Scientist: A phenylalanine at the end of a helix marks this site on NusB, a bacterial transcription antitermination protein.

The target sequence is: MSKRKLIESRKSARFFLIQALYQWQIAQNSLSEISANLADNPKFSEANSEYFHEALQGITQKRTELNQLLNPFLDRDIENVDPIERSILWLGAYELENQPDIPYKSVINEAVELAKQFGAEGSHRYINGVLDKLAKTIPSRQAENVK

The starting nanobody, numbered sequentially along its chain, is: QVQLVESGGGSVQAGGSLRLSCAASGNTDSLYFLGWFRQAPGKEREGVAALMRSGGFAYYADSVKGRFTVSLDNAKNTVYLQMNSLKPEDTALYYCAATTLDGFLSFFRGQRGDYWGQGTQVTVSA

Predicted complex (target, then binder):
């Protein structure tokens, strides 16, 4: 797979991850049920399936850890953040911590784009601010950019 | 250039079910989001349930989670609202809405509705 196709397929996977994470928070459905429902969407074939499933499982298993990482930089308790914004923050934090091959600026830019698609007025600025502060505290990211 | 026509409203007793339909016609290919809003007498219009036209995603108000289901039939350009376990507080005029603008939560909060139907009345008696 070309690098460009990999980037594009991961971008598509992130779009579907926001939908899956939202549904996971509000419904009694299992991850396999959620994934099966999303796979009925013809556009899901464009998504990186391996990345989608790995991230979905990883984020849902690490919910408590991700909340702890994000909490210092939030303006309110994570439980009072809108579930869509929380999903974007979880994915961004997960990628910052667990996907060192993705440049941190790319992680933040993709989270901002998701916030523009899914969020409300101002969501993208809020998410950018939170994830930028978080990125500066992650040791593996500090050598990448400290300016 | 988009027209939305609701149907399926009516009167039911508490605990009952109704299914609302919203037929979209005109230049519907540009729609990003579709959804249902409601307005009870003396209250502000509120989002009830909405989805992305691309599919797979449905968002609900807390007061209706687990009881209402929104769905879309792309072939018919029709969005549905299945309402189960109805309560008297669900009594309202229900509107279908749609938008060509991005920002899903802005749409759900009523900030981006380009097109609105005339509404269909739902009355739930105790």
């Amino acid at each position: 797979m070309s690098k460009r196709k990999l980037i594009e397929s991961r971008k598509s996977a992130r779009f579907f991850l926001i939908q899956a994470l939202y549904q996971w928070q509000i419904a009694q459905n299992s991850l396999s049920e959620i994934s099966a429902n999303l796979a009925d969407n013809p556009k899901f074939s464009e998504a990186n399936s391996e990345y989608f499933h790995e991230a979905l499982q990883g984020i849902t298993q690490k919910r408590t850890e991700l909340n702890q990482l994000l909490n210092p930089f939030l303006d309110r308790d994570i439980e009072n953040v809108d579930p869509i914004e929380r999903s974007i923050l979880w994915l961004g934090a997960y990628e910052l911590e667990n996907q060192p091959d993705i440049p941190y600026k790319s992680v933040i830019n993709e989270a901002v784009e998701l916030a523009k698609q899914f969020g409300a007025e101002g969501s993208h600025r809020y998410i950018n601010g939170v994830l930028d502060k978080l990125a500066k505290t992650i040791p593996s990211r500090q050598a990448e950019n400290v300016k | 250039q988009v027209q939305l026509v609701e149907s399926g409203g009516g009167s039911v007793q508490a605990g009952g079910s109704l299914r609302l339909s919203c037929a979209a016609s005109g230049n519907t290919d540009s729609l990003y989001f579709l959804g249902w809003f409601r307005q009870a007498p003396g209250k502000e219009r509120e989002g009830v349930a909405a989805l992305m036209r691309s599919g797979g995603f449905a968002y609900y108000a807390d007061s209706v989670k687990g009881r209402f289901t929104v769905s879309l039939d792309n072939a018919k350009n029709t969005v549905y609202l299945q309402m189960n376990s109805l309560k008297p507080e669900d009594t309202a005029l229900y509107y279908c809405a749609a938008t060509t603008l991005d920002g899903f939560l802005s749409f759900f909060r009523g900030q981006r509705g380009d097109y609105w139907g005339q509404g269909t009345q739902v009355t739930v008696s105790a």

How do they meet?

Colleague: That phenylalanine is target F118. The binder's CDR3 follows the target backbone around it, from K116 to E121, while CDR2 covers target F15, Y22 and I84. Every structure and change in binding here is a prediction rather than a measurement. Each mutant is made from the baseline, the best design so far, and replaces it only by improving on it.

Scientist: What do binder mutations G56D, F104W and L105I do together?

Colleague: Predicted binding is greatly reduced, with no reliable pose. Originally, G56 grazes target Q19 and N41, while F104 and L105 hydrogen-bond through their backbones to target Q117 through G119. Larger or differently branched side chains may not fit, but no single mutation can be blamed.

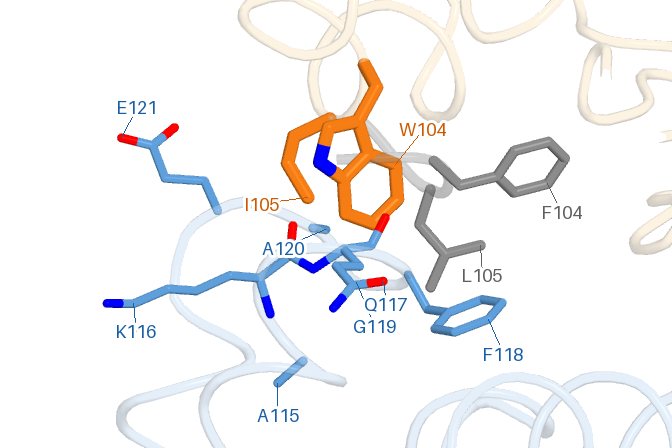
L105I and F104W are overlaid on the baseline pose near target Q117 through A120, with old side chains gray, new ones orange and target residues blue. Only one of the repeated predictions is pictured each time, with dashes for its possible hydrogen bonds; the text goes by what most predictions agree on, which may be fewer bonds.

Scientist: And D102L in CDR3?

Colleague: Predicted binding is essentially unchanged, so the baseline stays. Aspartate rests against target Q117, whereas leucine only brushes target K116. A hydrophobic group seems to gain nothing beside these polar residues.

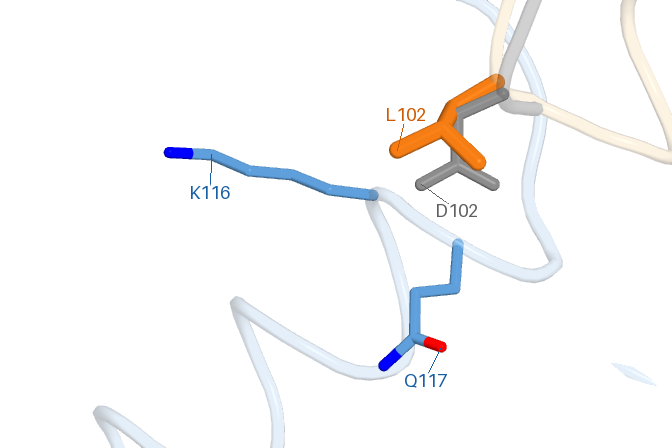
D102L is shown beside target K116 and Q117.

Scientist: What about M52Q, G56S and G103S?

Colleague: They sharply reduce predicted binding and leave the pose uncertain. M52 normally lies against target F15 and F118, and G103 makes backbone hydrogen bonds to target K116 and Q117. Glutamine may be too polar for those rings, or serine may crowd either glycine's position.

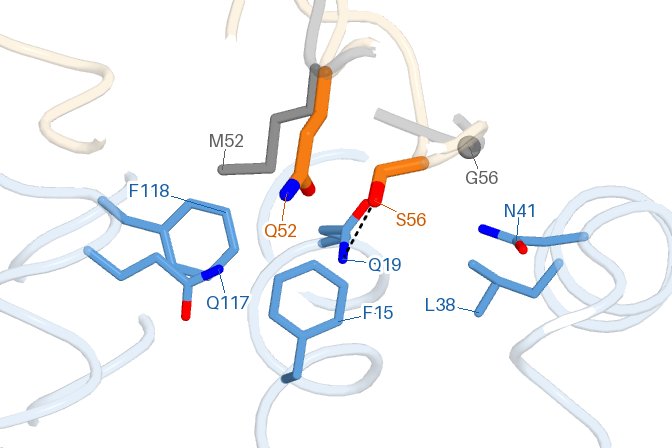
M52Q and G56S appear with target F15, Q19, N41 and F118.

Scientist: F104L, Q111E and R112K, all in CDR3?

Colleague: Predicted binding is improved, making this the baseline. L104 loses contact with target I84 but keeps F118 and the backbone bond to Q117. E111 now grazes target E121, position 112 still has no steady contact, and binder R109 gains contact with target A120. An aromatic ring at 104 appears dispensable, though the gain belongs to the set.

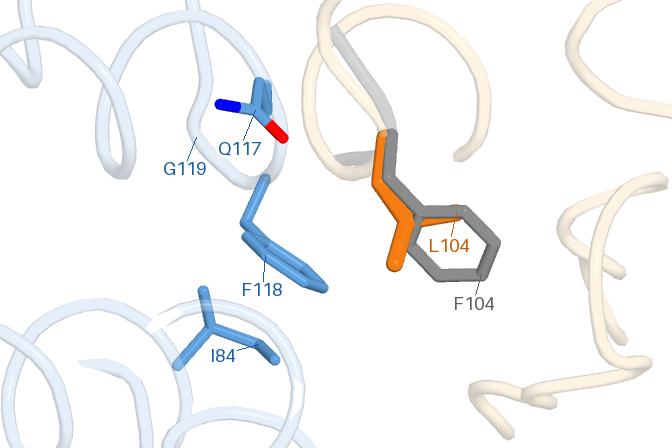
F104L is shown with target I84, Q117 and F118.

Scientist: How about Y59V, D102Y and L105I?

Colleague: Predicted binding is much reduced, and no dependable pose emerges. In the baseline, Y59 lies against target Y22 and I84 and hydrogen-bonds to D82. Valine lacks that reach and hydroxyl, although the CDR3 mutations may also contribute.

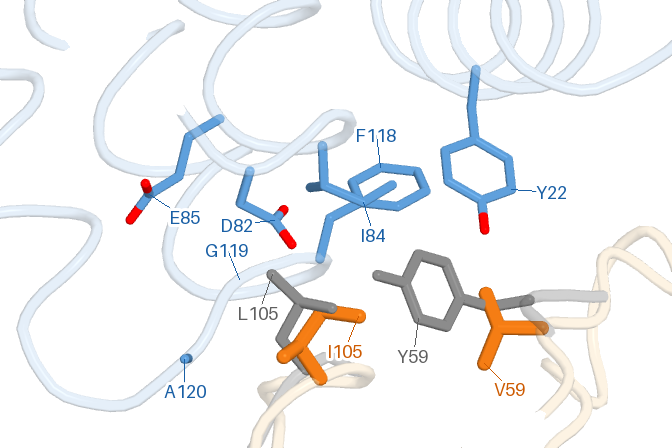
L105I and Y59V appear with target Y22, D82 and I84.

Scientist: F57H, L105W and K112H?

Colleague: These greatly reduce predicted binding, leaving the placement unresolved. F57 ordinarily covers target Q19, Y22, I84 and F118, and L105 nestles between target I84 and the G119 loop. Histidine at 57 may be too polar, or tryptophan too bulky. K112 has no steady contact to lose.

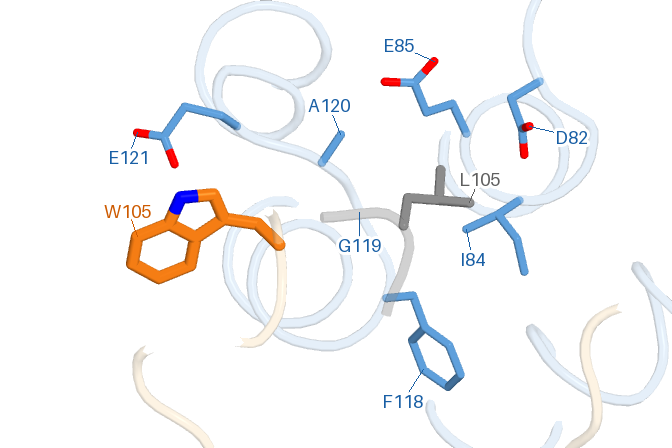
L105W is overlaid on the baseline pose near target D82, I84 and G119.

Scientist: What happens with Y59W and L104V?

Colleague: Predicted binding is strongly reduced, without a trustworthy pose. Tryptophan cannot offer tyrosine's hydroxyl to target D82, and valine, branching close to the backbone, might disturb the bond to target Q117.

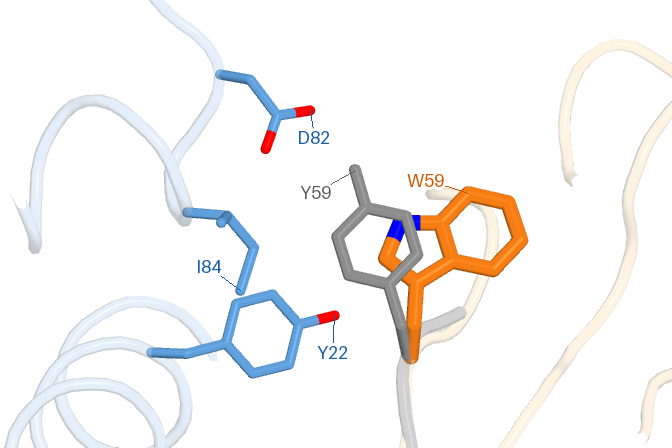
Y59W is overlaid on the baseline pose beside target Y22, D82 and I84.

Scientist: And Y59F alone?

Colleague: It greatly reduces predicted binding, and the pose becomes uncertain. Only the hydroxyl is removed, which suggests that its hydrogen bond to target D82 anchors this part of the interface.

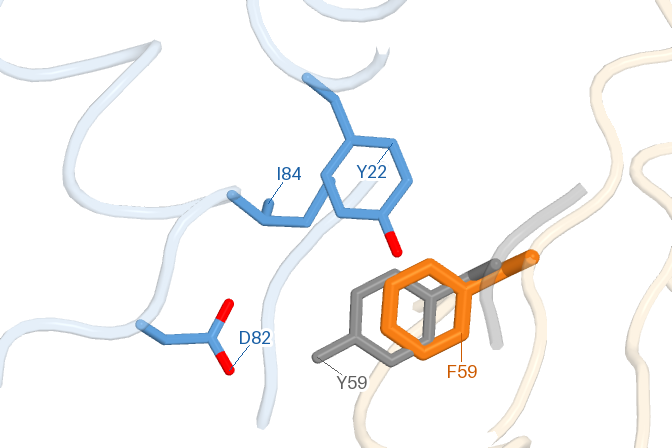
Y59F is shown with target Y22, D82 and I84.

Scientist: F33L, L105G and S106T?

Colleague: Predicted binding is sharply reduced, with no clear placement. Glycine removes the side chain that meets target D82 and I84, and may loosen CDR3. Threonine could disturb the bonds from S106 to the backbone of target G119 and E121. F33, in CDR1, only skims target Q117 in the baseline.

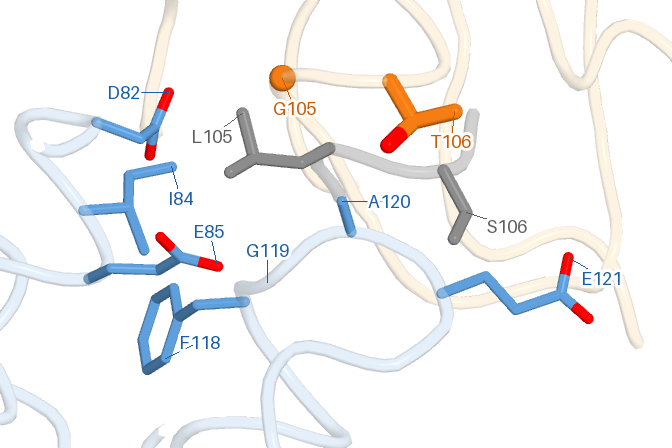
L105G and S106T appear with target I84, G119 and E121.

Scientist: What does S54E do in CDR2?

Colleague: It improves predicted binding and joins the baseline. Serine hardly reaches target N41 and K43, while glutamate lies against K43 and forms a salt bridge. Its length and negative charge likely explain the gain.

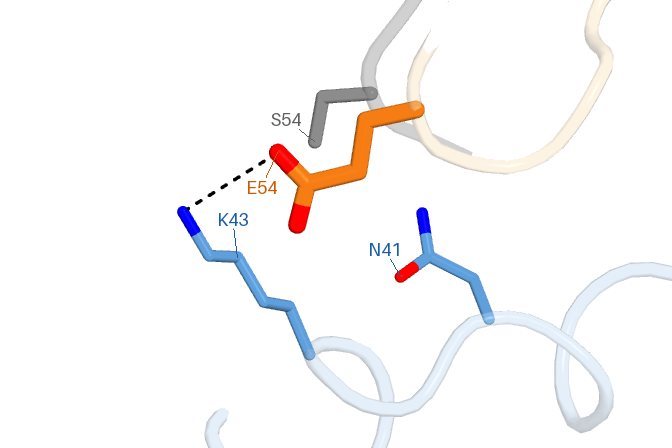
S54E is shown beside target N41 and K43.

Scientist: F57L, Y59F and S106Y?

Colleague: Predicted binding is greatly reduced, with no reliable pose. Losing the hydroxyl at 59 may suffice, as before. Leucine also removes the ring beside target Y22, and tyrosine at 106 could crowd the target loop.

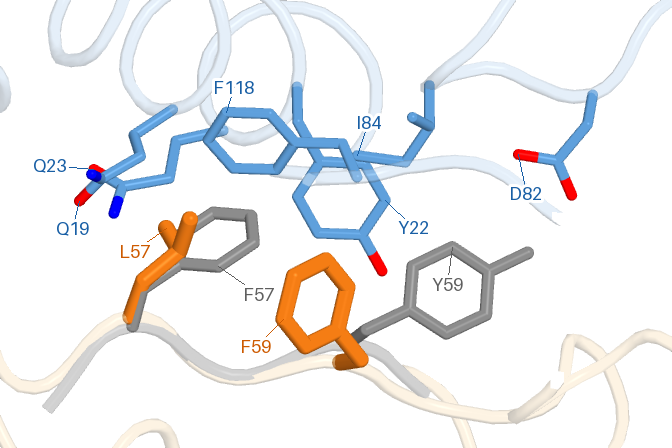
F57L and Y59F are overlaid on the baseline pose near target Q19, Y22, D82 and I84.

Scientist: R53K with G113I?

Colleague: Predicted binding is improved, and both carry forward. Neither position, one in CDR2 and one in CDR3, steadily touches the target before or after, so the contacts do not explain this.

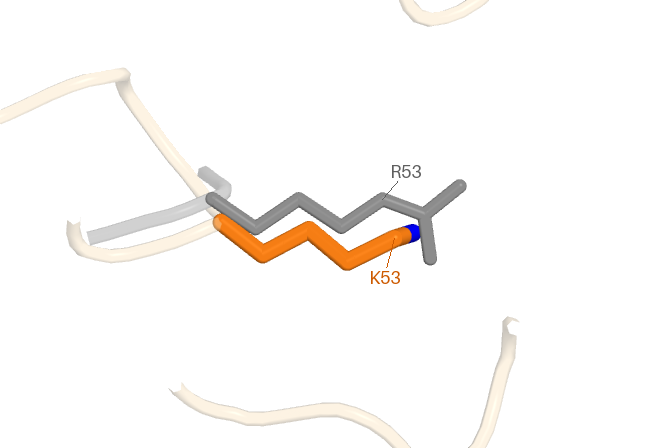
R53K is shown with no target residue close enough to draw.

Scientist: How about M52F, Y59R and D102V?

Colleague: The combination strongly reduces predicted binding. F52 keeps target F15 and F118, R59 forms a salt bridge with target D82, and V102 only brushes target K116 and Q117. Binder L104 gains a backbone bond to target G119, but E54 loses its packing against target K43, F57 loses target I84, and Y60 loses its backbone bond to target Y22. A new charge pair apparently cannot offset that wider disruption.

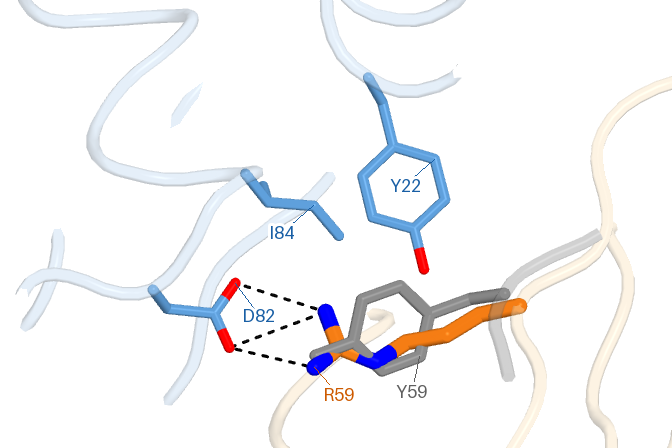
Y59R appears with target Y22, D82 and I84.

Scientist: D102E and E111H?

Colleague: Predicted binding is improved, giving a new baseline. E102 reaches target K116 as well as Q117, while H111 gives up a glancing contact with target E121. A longer acid near lysine may help, as may removing an acid near glutamate, but the effects are not separated.

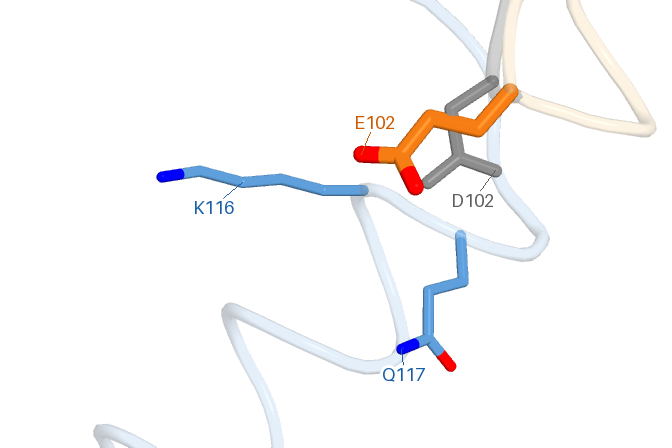
D102E is shown beside target K116 and Q117.

Scientist: L105T with S106V?

Colleague: Predicted binding is much reduced, and the pose is unresolved. Threonine is shorter and more polar than the leucine against target I84, and valine lacks serine's hydroxyl for bonding to the backbone of target E121. Either could unsettle the pairing.

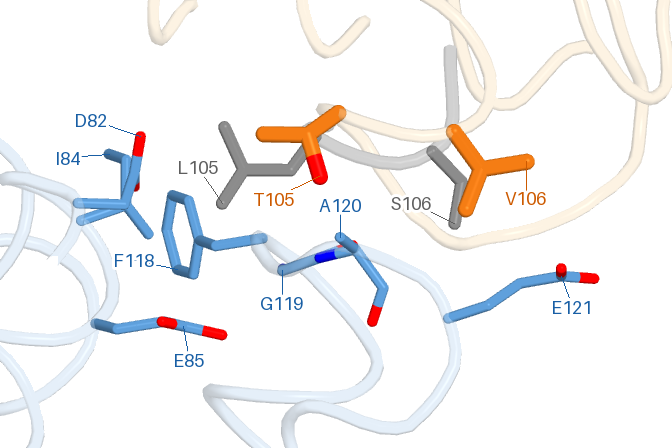
L105T and S106V appear with target I84, G119, A120 and E121.

Scientist: Y59F with L105I?

Colleague: Together they greatly reduce predicted binding. F59 keeps target Y22 and I84 but loses D82, including the hydrogen bond. I105 retains its backbone bonds and loses only target E85. The missing hydroxyl could account for this, so isoleucine's own effect remains unknown.

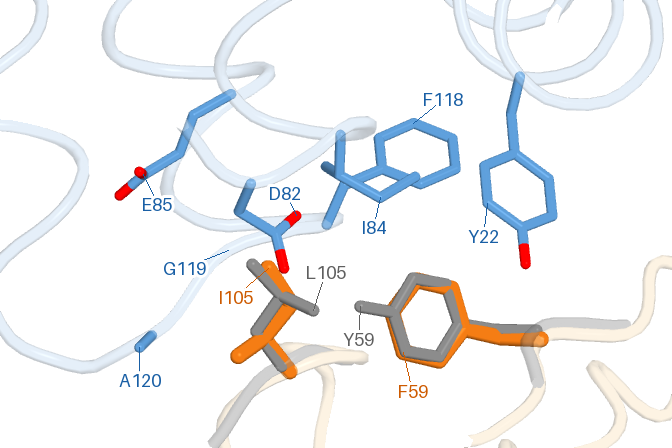
L105I and Y59F are shown with target Y22, D82, I84 and E85.

Scientist: And F33L with A58P?

Colleague: Predicted binding is sharply reduced. Their light contacts with target Q117 and Y22, respectively, disappear, as does binder Y60's backbone bond to target Y22. M52 gains contact with target Q117 and R109 a salt bridge to target D82, evidently without compensating. Proline may distort CDR2, though F33L could also matter.

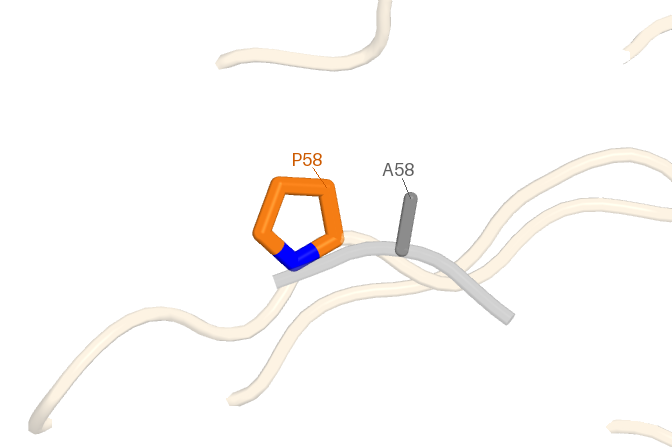
A58P is shown with no target residue near enough to draw.

Scientist: Which design is best overall?

Colleague: The one carrying R53K, S54E, D102E, F104L, Q111H, R112K and G113I relative to the start. Its predicted binding is greatly improved, and its interface is confidently modelled.

Its sequence is: QVQLVESGGGSVQAGGSLRLSCAASGNTDSLYFLGWFRQAPGKEREGVAALMKEGGFAYYADSVKGRFTVSLDNAKNTVYLQMNSLKPEDTALYYCAATTLEGLLSFFRGHKIDYWGQGTQVTVSA

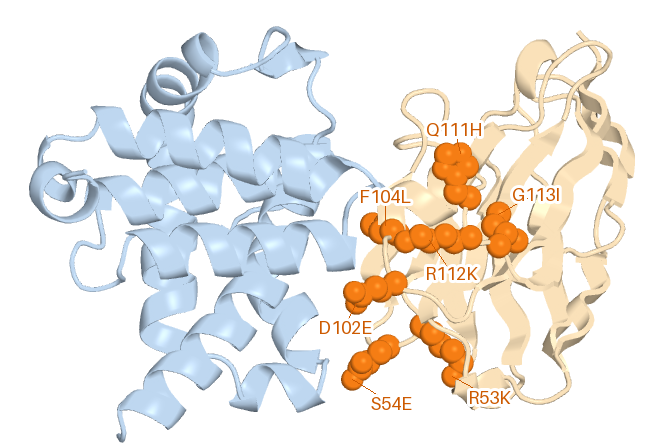
The final complex shows the target in pale blue, the binder in pale orange and the changed side chains as orange spheres.

Scientist: So what does this target want from a binder?

Colleague: The predictions most clearly favor tyrosine at binder position 59, bonding to target D82, and glutamate at 54, pairing with target K43. Evidence from combined mutations favors keeping hydrophobic M52 and aromatic F57 against the target's rings, with G103, L104, L105 and S106 paired along its backbone from K116 to E121. Glutamate at 102 appears to suit target K116 and Q117. The predictions argue against removing the hydroxyl at 59 and, less conclusively, against proline at 58, replacing glycine at 56 or 103, or changing size or branching at 105 and 106.